# Changing an antibody Fv against an archaeal DUF35 protein

The starting design is an antibody Fv that sits on loops and short strands of its target, a DUF35 domain-containing protein from Archaea.

Target: MSGLPVIKSRKLEITYNIPISKTVRFWEGLKEGKILATRCRNCGKLHFPPAADCSQCYSSDMEWVELSGEGRLVTYTHVIVRPKSFQEEQPYTVGIAELKEGVKVLAWLTDVKRKDIKIGMELKMVPKQLPDGRIAYVFKPLTTRE

Starting design: VH: EVQLVESGGGLVQPKGSLKLSCAASGFTFSDDIMNWVRQAPGKGLEWVARIMDKDNGYVTYYADSVKDRFTISRDDSQSMLYLQMNNLKTEDTAMYYCVRLKGFYWGQGTSVTVSS VL: DIQMTQSPASLSASVGETVTITCRASGNIKKSLAWFQQKQGKSPQLLVYNADNLADGVPSRFSGSGSGTQYSLKINSLQPEDFGSYYCQHMTAESMTFGGGTKLEIK

The predicted pose of the binder on its target:
Amino acid sequence: MSGLPVIKSRKLEITYNIPISKTVRFWEGLKEGKILATRCRNCGKLHFPPAADCSQCYSSDMEWVELSGEGRLVTYTHVIVRPKSFQEEQPYTVGIAELKEGVKVLAWLTDVKRKDIKIGMELKMVPKQLPDGRIAYVFKPLTTRE
Amino acid sequence: EVQLVESGGGLVQPKGSLKLSCAASGFTFSDDIMNWVRQAPGKGLEWVARIMDKDNGYVTYYADSVKDRFTISRDDSQSMLYLQMNNLKTEDTAMYYCVRLKGFYWGQGTSVTVSS
Amino acid sequence: DIQMTQSPASLSASVGETVTITCRASGNIKKSLAWFQQKQGKSPQLLVYNADNLADGVPSRFSGSGSGTQYSLKINSLQPEDFGSYYCQHMTAESMTFGGGTKLEIK
């Protein structure tokens, strides 16, 4: 029984100017029901979240590729102390899955009861529209039939 | 600190087989893309094979000159890279280098001579 | 596939001189080019990556430049330890290609 270590601090508000031209394709893909990543044309390294520059060879020559979204749960934790933006929700589960493509992804686990969560369970990564209109991605159990 | 040590080279007859090894230390081997590069005596460098890291599914790639004869593999638990060489030809005679793609670290090489 | 043409194949120069080695690609390689030095009897060592980034520990007398299909390695004020062979290298997700090499000899 372990949770993420948390150190509470006072609120910090930061405004960033994020170059949308480098990452806008990812968010447009989510709206289309696609999970996109970037792959380095120089060495082949796949990146998720998408990156503008390769972590292996530092090239900026990156191509967009679609992920299957299918994978297996590697680890998870139940979050008891939540960021302010999530305080209206019940405690939730955050998991790391390894996708078929080999990349590891961090996201909420949804559509599964706490007692039914098992390391190694098959997951599908899906886009989800949040109540505030933003789009994100979550994991749900991979089920082709009951 | 990064160290790559190749072994397993030697003299072998044409159509023979040989397995090269590369022992890695000083970095997290499972995070890195690895390659074999060779150099025939008095000649330039020639890429042989690539194996992707754990997070990219260990996908492999080969030069056309060795495809279907050579197999690159790795054992991340032992920090070892391998090159299984089958159906060897005299033109495979070379110094074989283990290469870590990140930072382009090279081992000292192991010599393979294919001669009757 | 991209072909790499490196020139000259050999070069004689004196200590203190400045030399330039060139590498031409058969198509646009978008600065996906590295330079390596190989001293006699030793394995290659990285000098420059992504066309113009100097690798850690490499003296500032080395520099890379170029874009598109044309790339150069410049060595200012040659030192005795700079003699040896030099190679350019381009790679893709599925392959690597080396130039033919330049042997730099003391005059």
């Amino acid at each position: 029984m372990s949770g993420l270590p948390v150190i509470k601090s006072r609120k910090l508000e930061i405004t960033y100017n994020i170059p949308i031209s480098k990452t806008v394709r990812f968010w447009e893909g989510l709206k289309e029901g696609k999970i996109l990543a970037t792959r380095c044309r120089n060495c082949g390294k796949l990146h998720f979240p998408p990156a503008a520059d390769c972590s292996q060879c530092y090239s900026s020559d990156m191509e967009w590729v679609e992920l299957s979204g299918e994978g297996r749960l590697v680890t998870y934790t139940h979050v008891i102390v939540r960021p302010k933006s999530f305080q209206e929700e019940q405690p939730y589960t955050v998991g790391i899955a390894e996708l078929k493509e080999g990349v590891k992804v961090l996201a909420w686990l949804t559509d599964v009861k706490r007692k039914d969560i098992k390391i190694g369970m098959e997951l599908k990564m899906v886009p989800k529209q949040l109540p505030d209109g933003r789009i994100a991605y979550v994991f749900k159990p991979l089920t082709t039939r009951e | 600190e990064v160290q790559l040590v190749e072994s397993g080279g030697g003299l072998v007859q044409p159509k023979g087989s040989l397995k090269l090894s590369c022992a890695a230390s000083g970095f997290t081997f499972s995070d890195d893309i690895m390659n074999w590069v060779r150099q025939a005596p008095g000649k330039g460098l020639e890429w042989v094979a690539r194996i992707m890291d754990k997070d990219n599914g260990y996908v492999t790639y080969y030069a056309d000159s060795v495809k279907d004869r050579f197999t690159i593999s790795r054992d991340d638990s032992q920090s070892m890279l391998y090159l299984q060489m089958n159906n060897l030809k005299t033109e495979d005679t070379a110094m074989y280098y283990c290469v870590r793609l990140k930072g382009f670290y090279w081992g000292q090489g192991t010599s393979v001579t294919v001669s009757s | 596939d991209i072909q790499m043409t490196q020139s000259p194949a050999s070069l004689s120069a004196s200590v203190g001189e400045t030399v330039t080695i060139t590498c031409r690609a058969s198509g646009n390689i978008k600065k996906s080019l590295a330079w390596f030095q190989q001293k006699q009897g030793k394995s290659p060592q990285l000098l420059v990556y992504n066309a113009d980034n100097l690798a850690d520990g490499v003296p500032s007398r080395f520099s890379g430049s170029g874009s598109g299909t044309q790339y150069s390695l410049k060595i200012n004020s040659l030192q005795p330890e700079d003699f040896g062979s030099y190679y350019c290298q381009h790679m893709t997700a599925e392959s690597m290609t080396f130039g033919g090499g330049t042997k730099l000899e003391i005059k």

All structures and outcomes here are computed, and none is measured. Numbering runs sequentially along each chain, without an antibody scheme.

Heavy-chain Ile33 and Leu101 lie against target Cys43 and Gln56, while CDR-H2 follows the target strand from Gly44 to Leu46. The light chain meets target Arg41, Asn42, Cys57, Tyr58 and Asp61. Each design modifies the incumbent, the best so far, and is compared with it.

## Heavy-chain K102Y/light-chain K30N

Q: What happens when two lysines give way to uncharged residues?

A: The pair is predicted to be strongly deleterious. In the incumbent, heavy-chain Lys102 in CDR-H3 rests against target Gln56, and light-chain Lys30 in CDR-L1 forms a salt bridge with target Asp61. Losing that bridge may matter, but the new complex cannot be modelled reliably enough to tell.

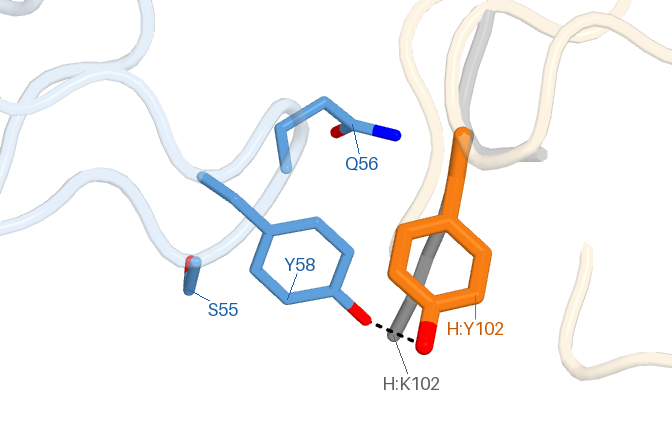
Heavy-chain K102Y near target Ser55, Gln56 and Tyr58, with the old side chain gray, the new one orange and the target blue. The close-ups each come from a single predicted structure, whose polar contacts are dashed; a bond that most other predictions lack is treated as absent in the text.

## Heavy-chain N56S/G57S

Q: How do two adjacent serines fare in CDR-H2?

A: They are predicted to be beneficial, and this design becomes the incumbent. Heavy-chain Ser56 keeps the asparagine's hydrogen bond to the target Leu46 backbone, though packing on target Lys45 and Leu46 diminishes. Where glycine only grazed the target, heavy-chain Ser57 hydrogen-bonds to the backbone of target Glu101, which may outweigh the lost packing.

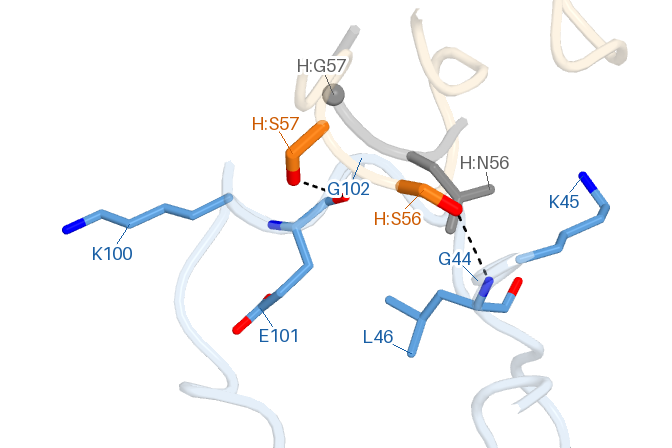
Heavy-chain N56S/G57S near target Lys45, Leu46 and Glu101.

## Heavy-chain L101N/light-chain A93Y

Q: What about a polar residue in CDR-H3 and an aromatic one in CDR-L3?

A: A strongly deleterious effect is predicted. The incumbent's heavy-chain Leu101 covers target Cys43 and Gln56, and light-chain Ala93 shares a backbone hydrogen bond with target Arg41. The new design has no dependable placement, so lost nonpolar contact and crowding by tyrosine are only possibilities.

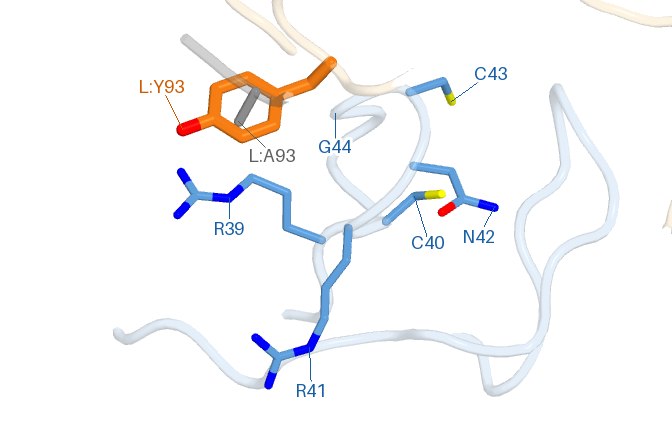
Light-chain A93Y beside target Arg39 through Gly44.

## Heavy-chain K54R/G103N

Q: What follows from arginine in CDR-H2 and asparagine in CDR-H3?

A: Predicted to be beneficial, both changes are carried forward. Heavy-chain Lys54 forms a salt bridge with target Glu98 but lies near the like-charged target Lys104; arginine does neither. Heavy-chain Asn103 adds a hydrogen bond to target Tyr58 where glycine had no stable contact, and light-chain Tyr49 now leans on the same tyrosine. Either the new contacts or reduced repulsion could explain the gain.

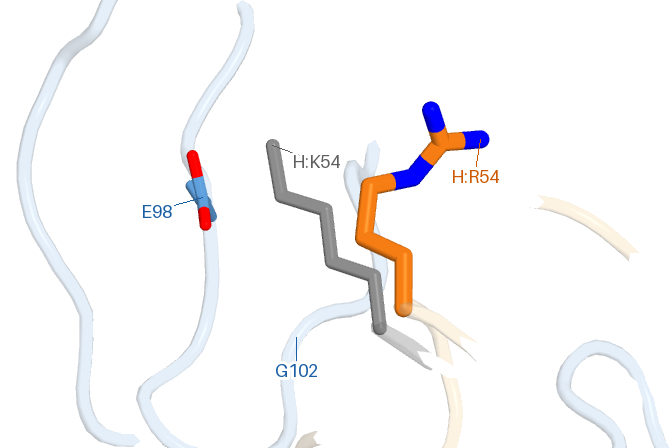
Heavy-chain K54R with target Glu98 and Gly102.

## Heavy-chain D31N/R50Y

Q: What does removing a charge from each of CDR-H1 and CDR-H2 do?

A: This design is predicted to be deleterious. Heavy-chain Asn31 preserves the backbone hydrogen bond with target Lys45. Heavy-chain Tyr50, however, lacks arginine's bond to the target Cys43 backbone, and heavy-chain Lys102 slips off target Gln56. These losses plausibly account for the decline.

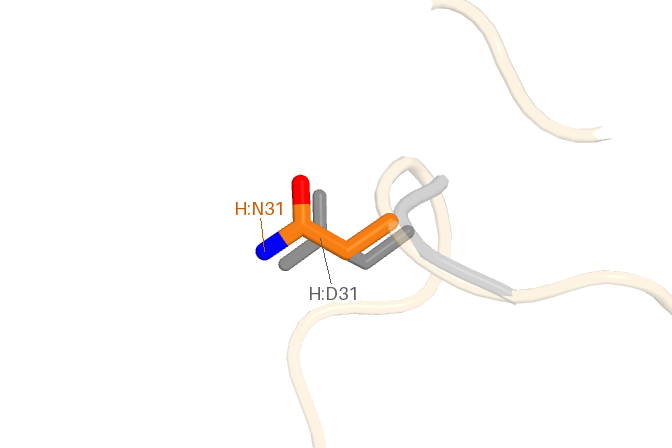
Heavy-chain D31N, with no target residue near enough to draw.

## Heavy-chain M52L/S57N

Q: How does CDR-H2 respond to leucine and asparagine?

A: The prediction is beneficial, giving a new incumbent. Heavy-chain Leu52 sits against target Gly44 as methionine did. Heavy-chain Asn57 trades serine's bonds with target Glu101 for packing there and a hydrogen bond to the target Lys100 backbone. Heavy-chain Asp55 also regains a backbone bond with target Val103, suggesting a better-seated loop.

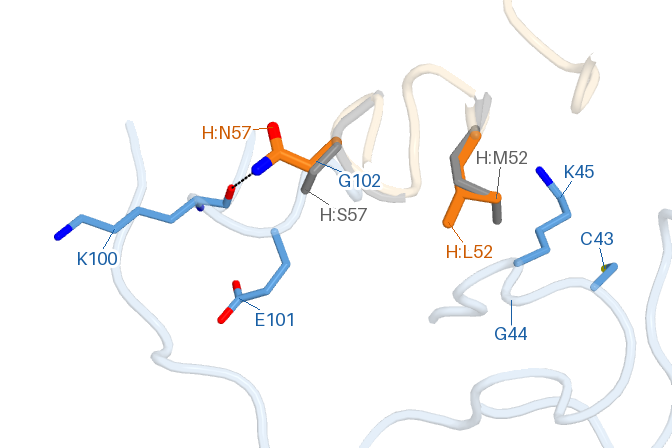
Heavy-chain M52L/S57N near target Gly44, Lys100 and Glu101.

## Heavy-chain R54K/light-chain S32L

Q: What if lysine returns to CDR-H2 while leucine enters CDR-L1?

A: The combination is predicted to be deleterious. Heavy-chain Lys54 recovers its salt bridge with target Glu98, but light-chain Leu32, lying against target Asn42 and Asp61, cannot make serine's hydrogen bond to the former. Bonds to target Gln56 and Cys57 also disappear, so the added packing may be a poor trade for polar contacts.

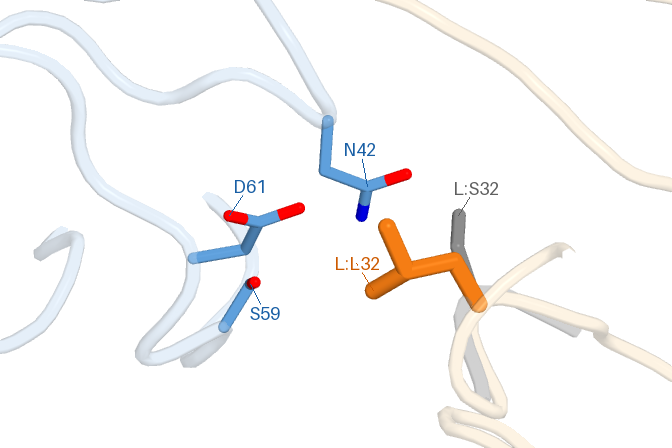
Light-chain S32L with target Asn42, Ser59 and Asp61.

## Heavy-chain R50T/K102L

Q: How do threonine and leucine compare with two long, basic residues?

A: Together they are predicted to be deleterious. Heavy-chain Leu102 keeps contact with target Gln56 and adds target Tyr58. Heavy-chain Thr50 loses what is by now arginine's faint contact with target Asn42 and Cys43, and heavy-chain Asn57 releases target Lys100. Perhaps the arginine helps position CDR-H2.

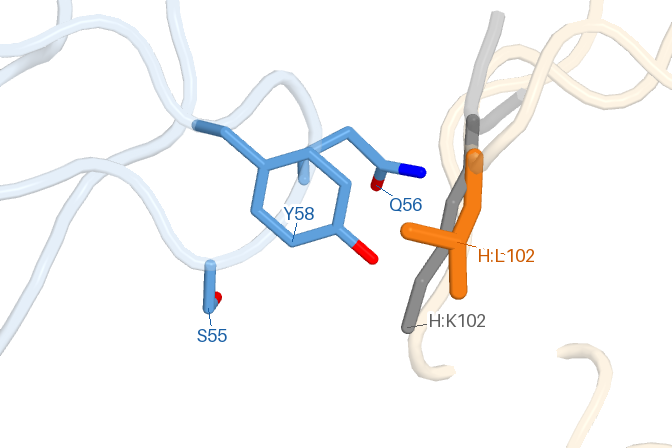
Heavy-chain K102L beside target Ser55, Gln56 and Tyr58.

## Heavy-chain L101I/light-chain A55G

Q: What comes of isoleucine in CDR-H3 and glycine in CDR-L2?

A: The predicted effect is neutral, and the incumbent stays. Heavy-chain Ile101 still covers target Cys43 and Gln56 but no longer target Cys57, and heavy-chain Asp32 loses its bond to target Gln56. Light-chain position 55 has no lasting contact either way. The contacts do not explain why these losses are tolerated.

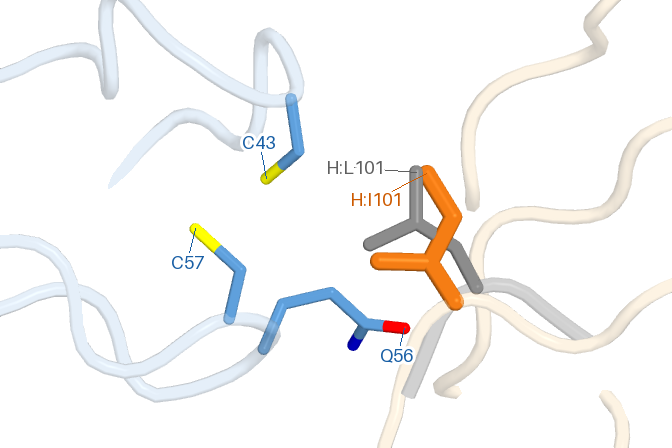
Heavy-chain L101I with target Cys43, Gln56 and Cys57.

## Heavy-chain N57G/K102R

Q: What if CDR-H2 regains its glycine and CDR-H3 takes arginine?

A: These changes are predicted to be neutral and are not kept. Heavy-chain Gly57 replaces asparagine's contacts with a backbone bond to target Glu101. Heavy-chain Arg102 stays against target Gln56 and adds a hydrogen bond to the target Ser55 backbone. Gains and losses may cancel.

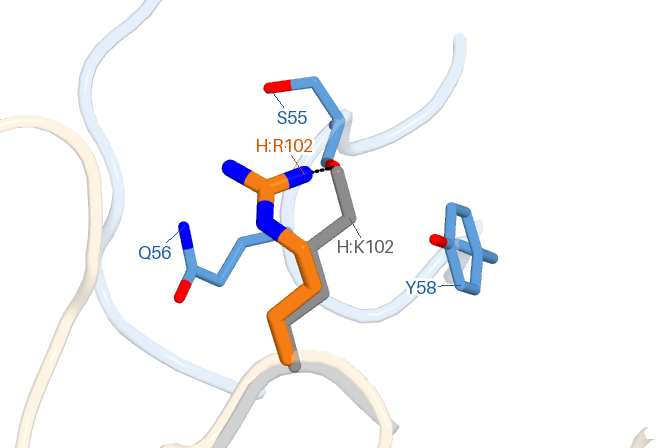
Heavy-chain K102R near target Ser55, Gln56 and Tyr58.

## Light-chain S32T/A93G

Q: What does adding a methyl group in CDR-L1 and removing one in CDR-L3 do?

A: It is predicted to be deleterious. Light-chain Thr32 touches target Asn42 but loses serine's hydrogen bond, despite having a hydroxyl. Light-chain Gly93 retains the backbone bond to target Arg41. The missing bond or a more flexible loop could be responsible.

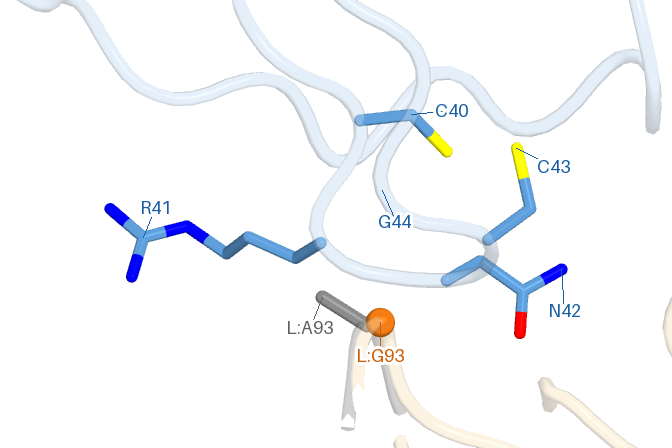
Light-chain A93G beside target Cys40 through Gly44.

## Heavy-chain R54H/L101F

Q: How do rings fare in CDR-H2 and CDR-H3?

A: The prediction is strongly deleterious. Heavy-chain His54 settles against target Glu98, whereas arginine only skimmed target Gly102. Heavy-chain Phe101 meets target Cys43, Gln56 and Cys57 just as leucine does, but neighbouring heavy-chain Lys102 loses its packing on target Gln56. Crowding is possible, though the contacts hardly explain so large a drop.

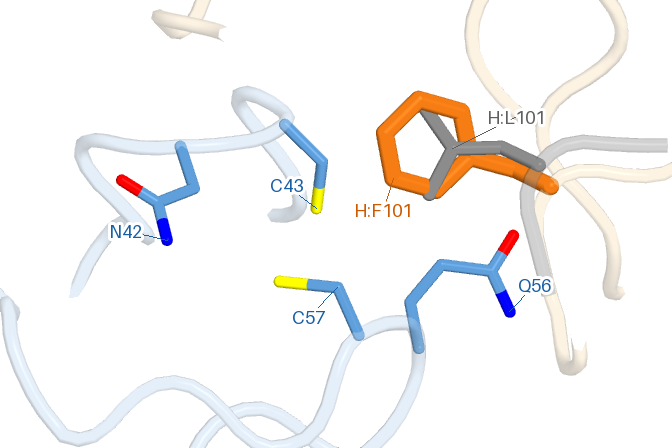
Heavy-chain L101F with target Asn42, Cys43, Gln56 and Cys57.

## Heavy-chain I33H/R50I

Q: What about histidine in CDR-H1 with isoleucine in CDR-H2?

A: This pair is predicted to be strongly deleterious. Heavy-chain His33 keeps isoleucine's contacts and adds hydrogen bonds to target Gln56 and the target Cys43 backbone. Yet heavy-chain Ile50 has no stable contact, and CDR-H2 loses its bonds to target Lys100 and Val103. Local gains may come at the cost of that loop's fit.

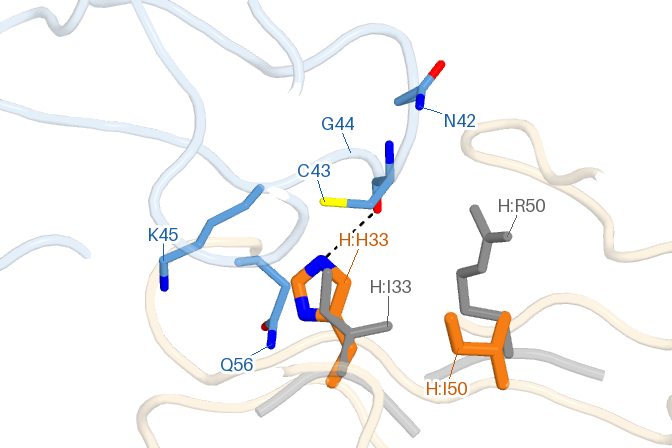
Heavy-chain I33H/R50I near target Cys43, Lys45 and Gln56.

## Heavy-chain D32E/L101I

Q: What does a longer acid in CDR-H1 do alongside isoleucine in CDR-H3?

A: A neutral result is predicted, leaving the incumbent in place. Heavy-chain Glu32 maintains aspartate's hydrogen bond to target Gln56, while heavy-chain Ile101 only brushes leucine's three partners. A similarly sized aliphatic residue seems acceptable even with looser contact.

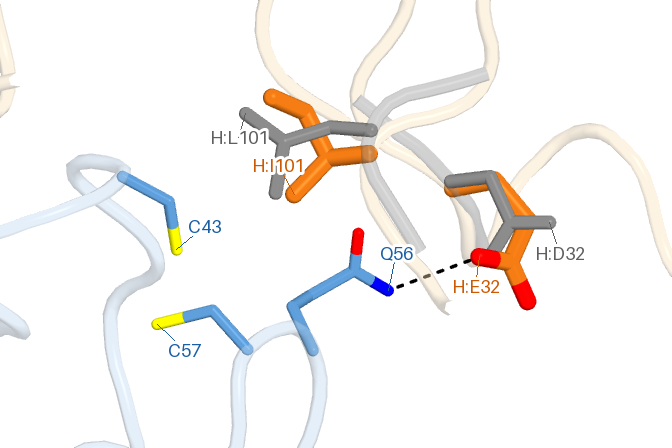
Heavy-chain D32E/L101I with target Cys43, Gln56 and Cys57.

## Heavy-chain D32E/N57G

Q: And if that glutamate accompanies glycine in CDR-H2?

A: This too is predicted to be neutral and is set aside. Heavy-chain Glu32 holds target Gln56, and heavy-chain Gly57 bonds backbone to backbone with target Glu101, perhaps compensating for asparagine's lost bond to target Lys100.

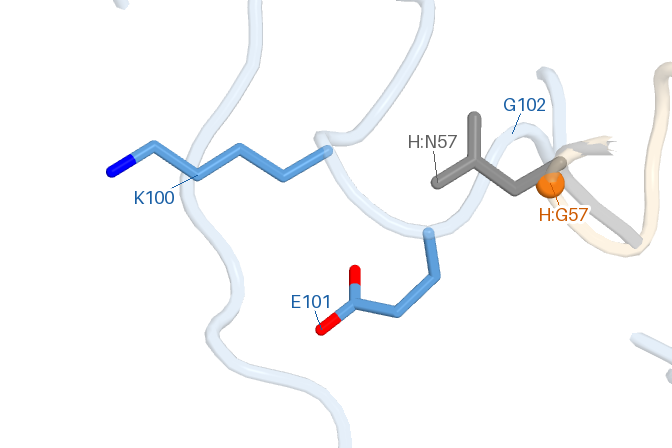
Heavy-chain N57G beside target Lys100, Glu101 and Gly102.

## Heavy-chain D32N/light-chain T92R

Q: What happens when CDR-H1 loses an acid and CDR-L3 gains a base?

A: The design is predicted to be neutral, so the incumbent remains. Heavy-chain Asn32 gives up the hydrogen bond to target Gln56, suggesting that this bond is dispensable. Light-chain Arg92, like threonine, only skirts target Arg41, Asn42 and Cys43.

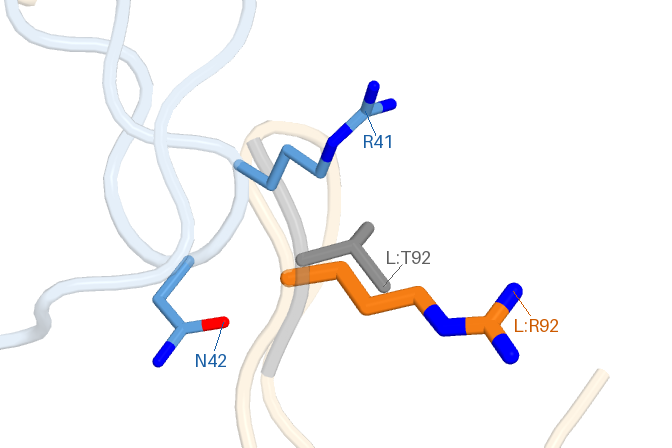
Light-chain T92R near target Arg41 and Asn42.

## Heavy-chain M52L/K54R/N56S/G57N/G103N

The best design overall carries these five changes. Together they are predicted to be strongly beneficial relative to the start, with moderate confidence in the modelled interface.

Final design: VH: EVQLVESGGGLVQPKGSLKLSCAASGFTFSDDIMNWVRQAPGKGLEWVARILDRDSNYVTYYADSVKDRFTISRDDSQSMLYLQMNNLKTEDTAMYYCVRLKNFYWGQGTSVTVSS VL: DIQMTQSPASLSASVGETVTITCRASGNIKKSLAWFQQKQGKSPQLLVYNADNLADGVPSRFSGSGSGTQYSLKINSLQPEDFGSYYCQHMTAESMTFGGGTKLEIK

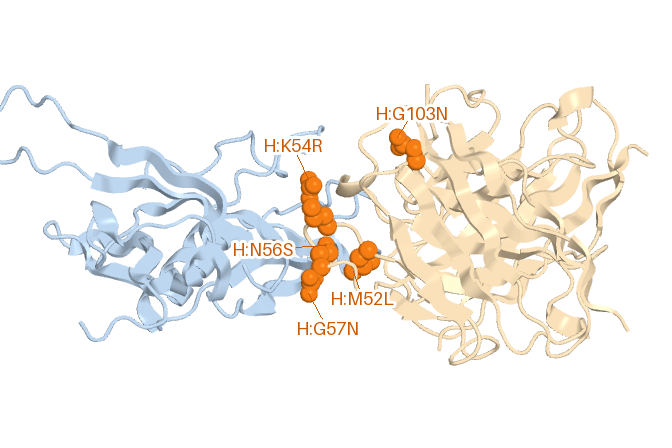
The whole final complex, with the target pale blue, the binder pale orange and the side chains that differ from the start as orange spheres.

## What this target wants from a binder

The predictions favor aliphatic side chains over target Cys43 and Gln56: isoleucine at heavy-chain 33, and leucine or isoleucine at heavy-chain 101. Beside them, heavy-chain 102 suits lysine or arginine, while heavy-chain Asn103 and light-chain Tyr49 engage target Tyr58.

In CDR-H2, they favor compact residues that hydrogen-bond to the target backbone, as heavy-chain Asp55, Ser56 and Asn57 do, with glycine tolerated at the last position. Heavy-chain Leu52 covers target Gly44, and heavy-chain Asp53 pairs with target Lys45. Small light-chain Ser32 and Ala93 are preferred against target Asn42 and Arg41, with light-chain Met91 and Asn50 holding target Cys57.

The predictions disfavor designs that replace heavy-chain Arg50, light-chain Ser32 or light-chain Ala93, put asparagine or phenylalanine at heavy-chain 101, or remove the charge at heavy-chain 102. Because the changes come in pairs, each single-position preference remains an inference.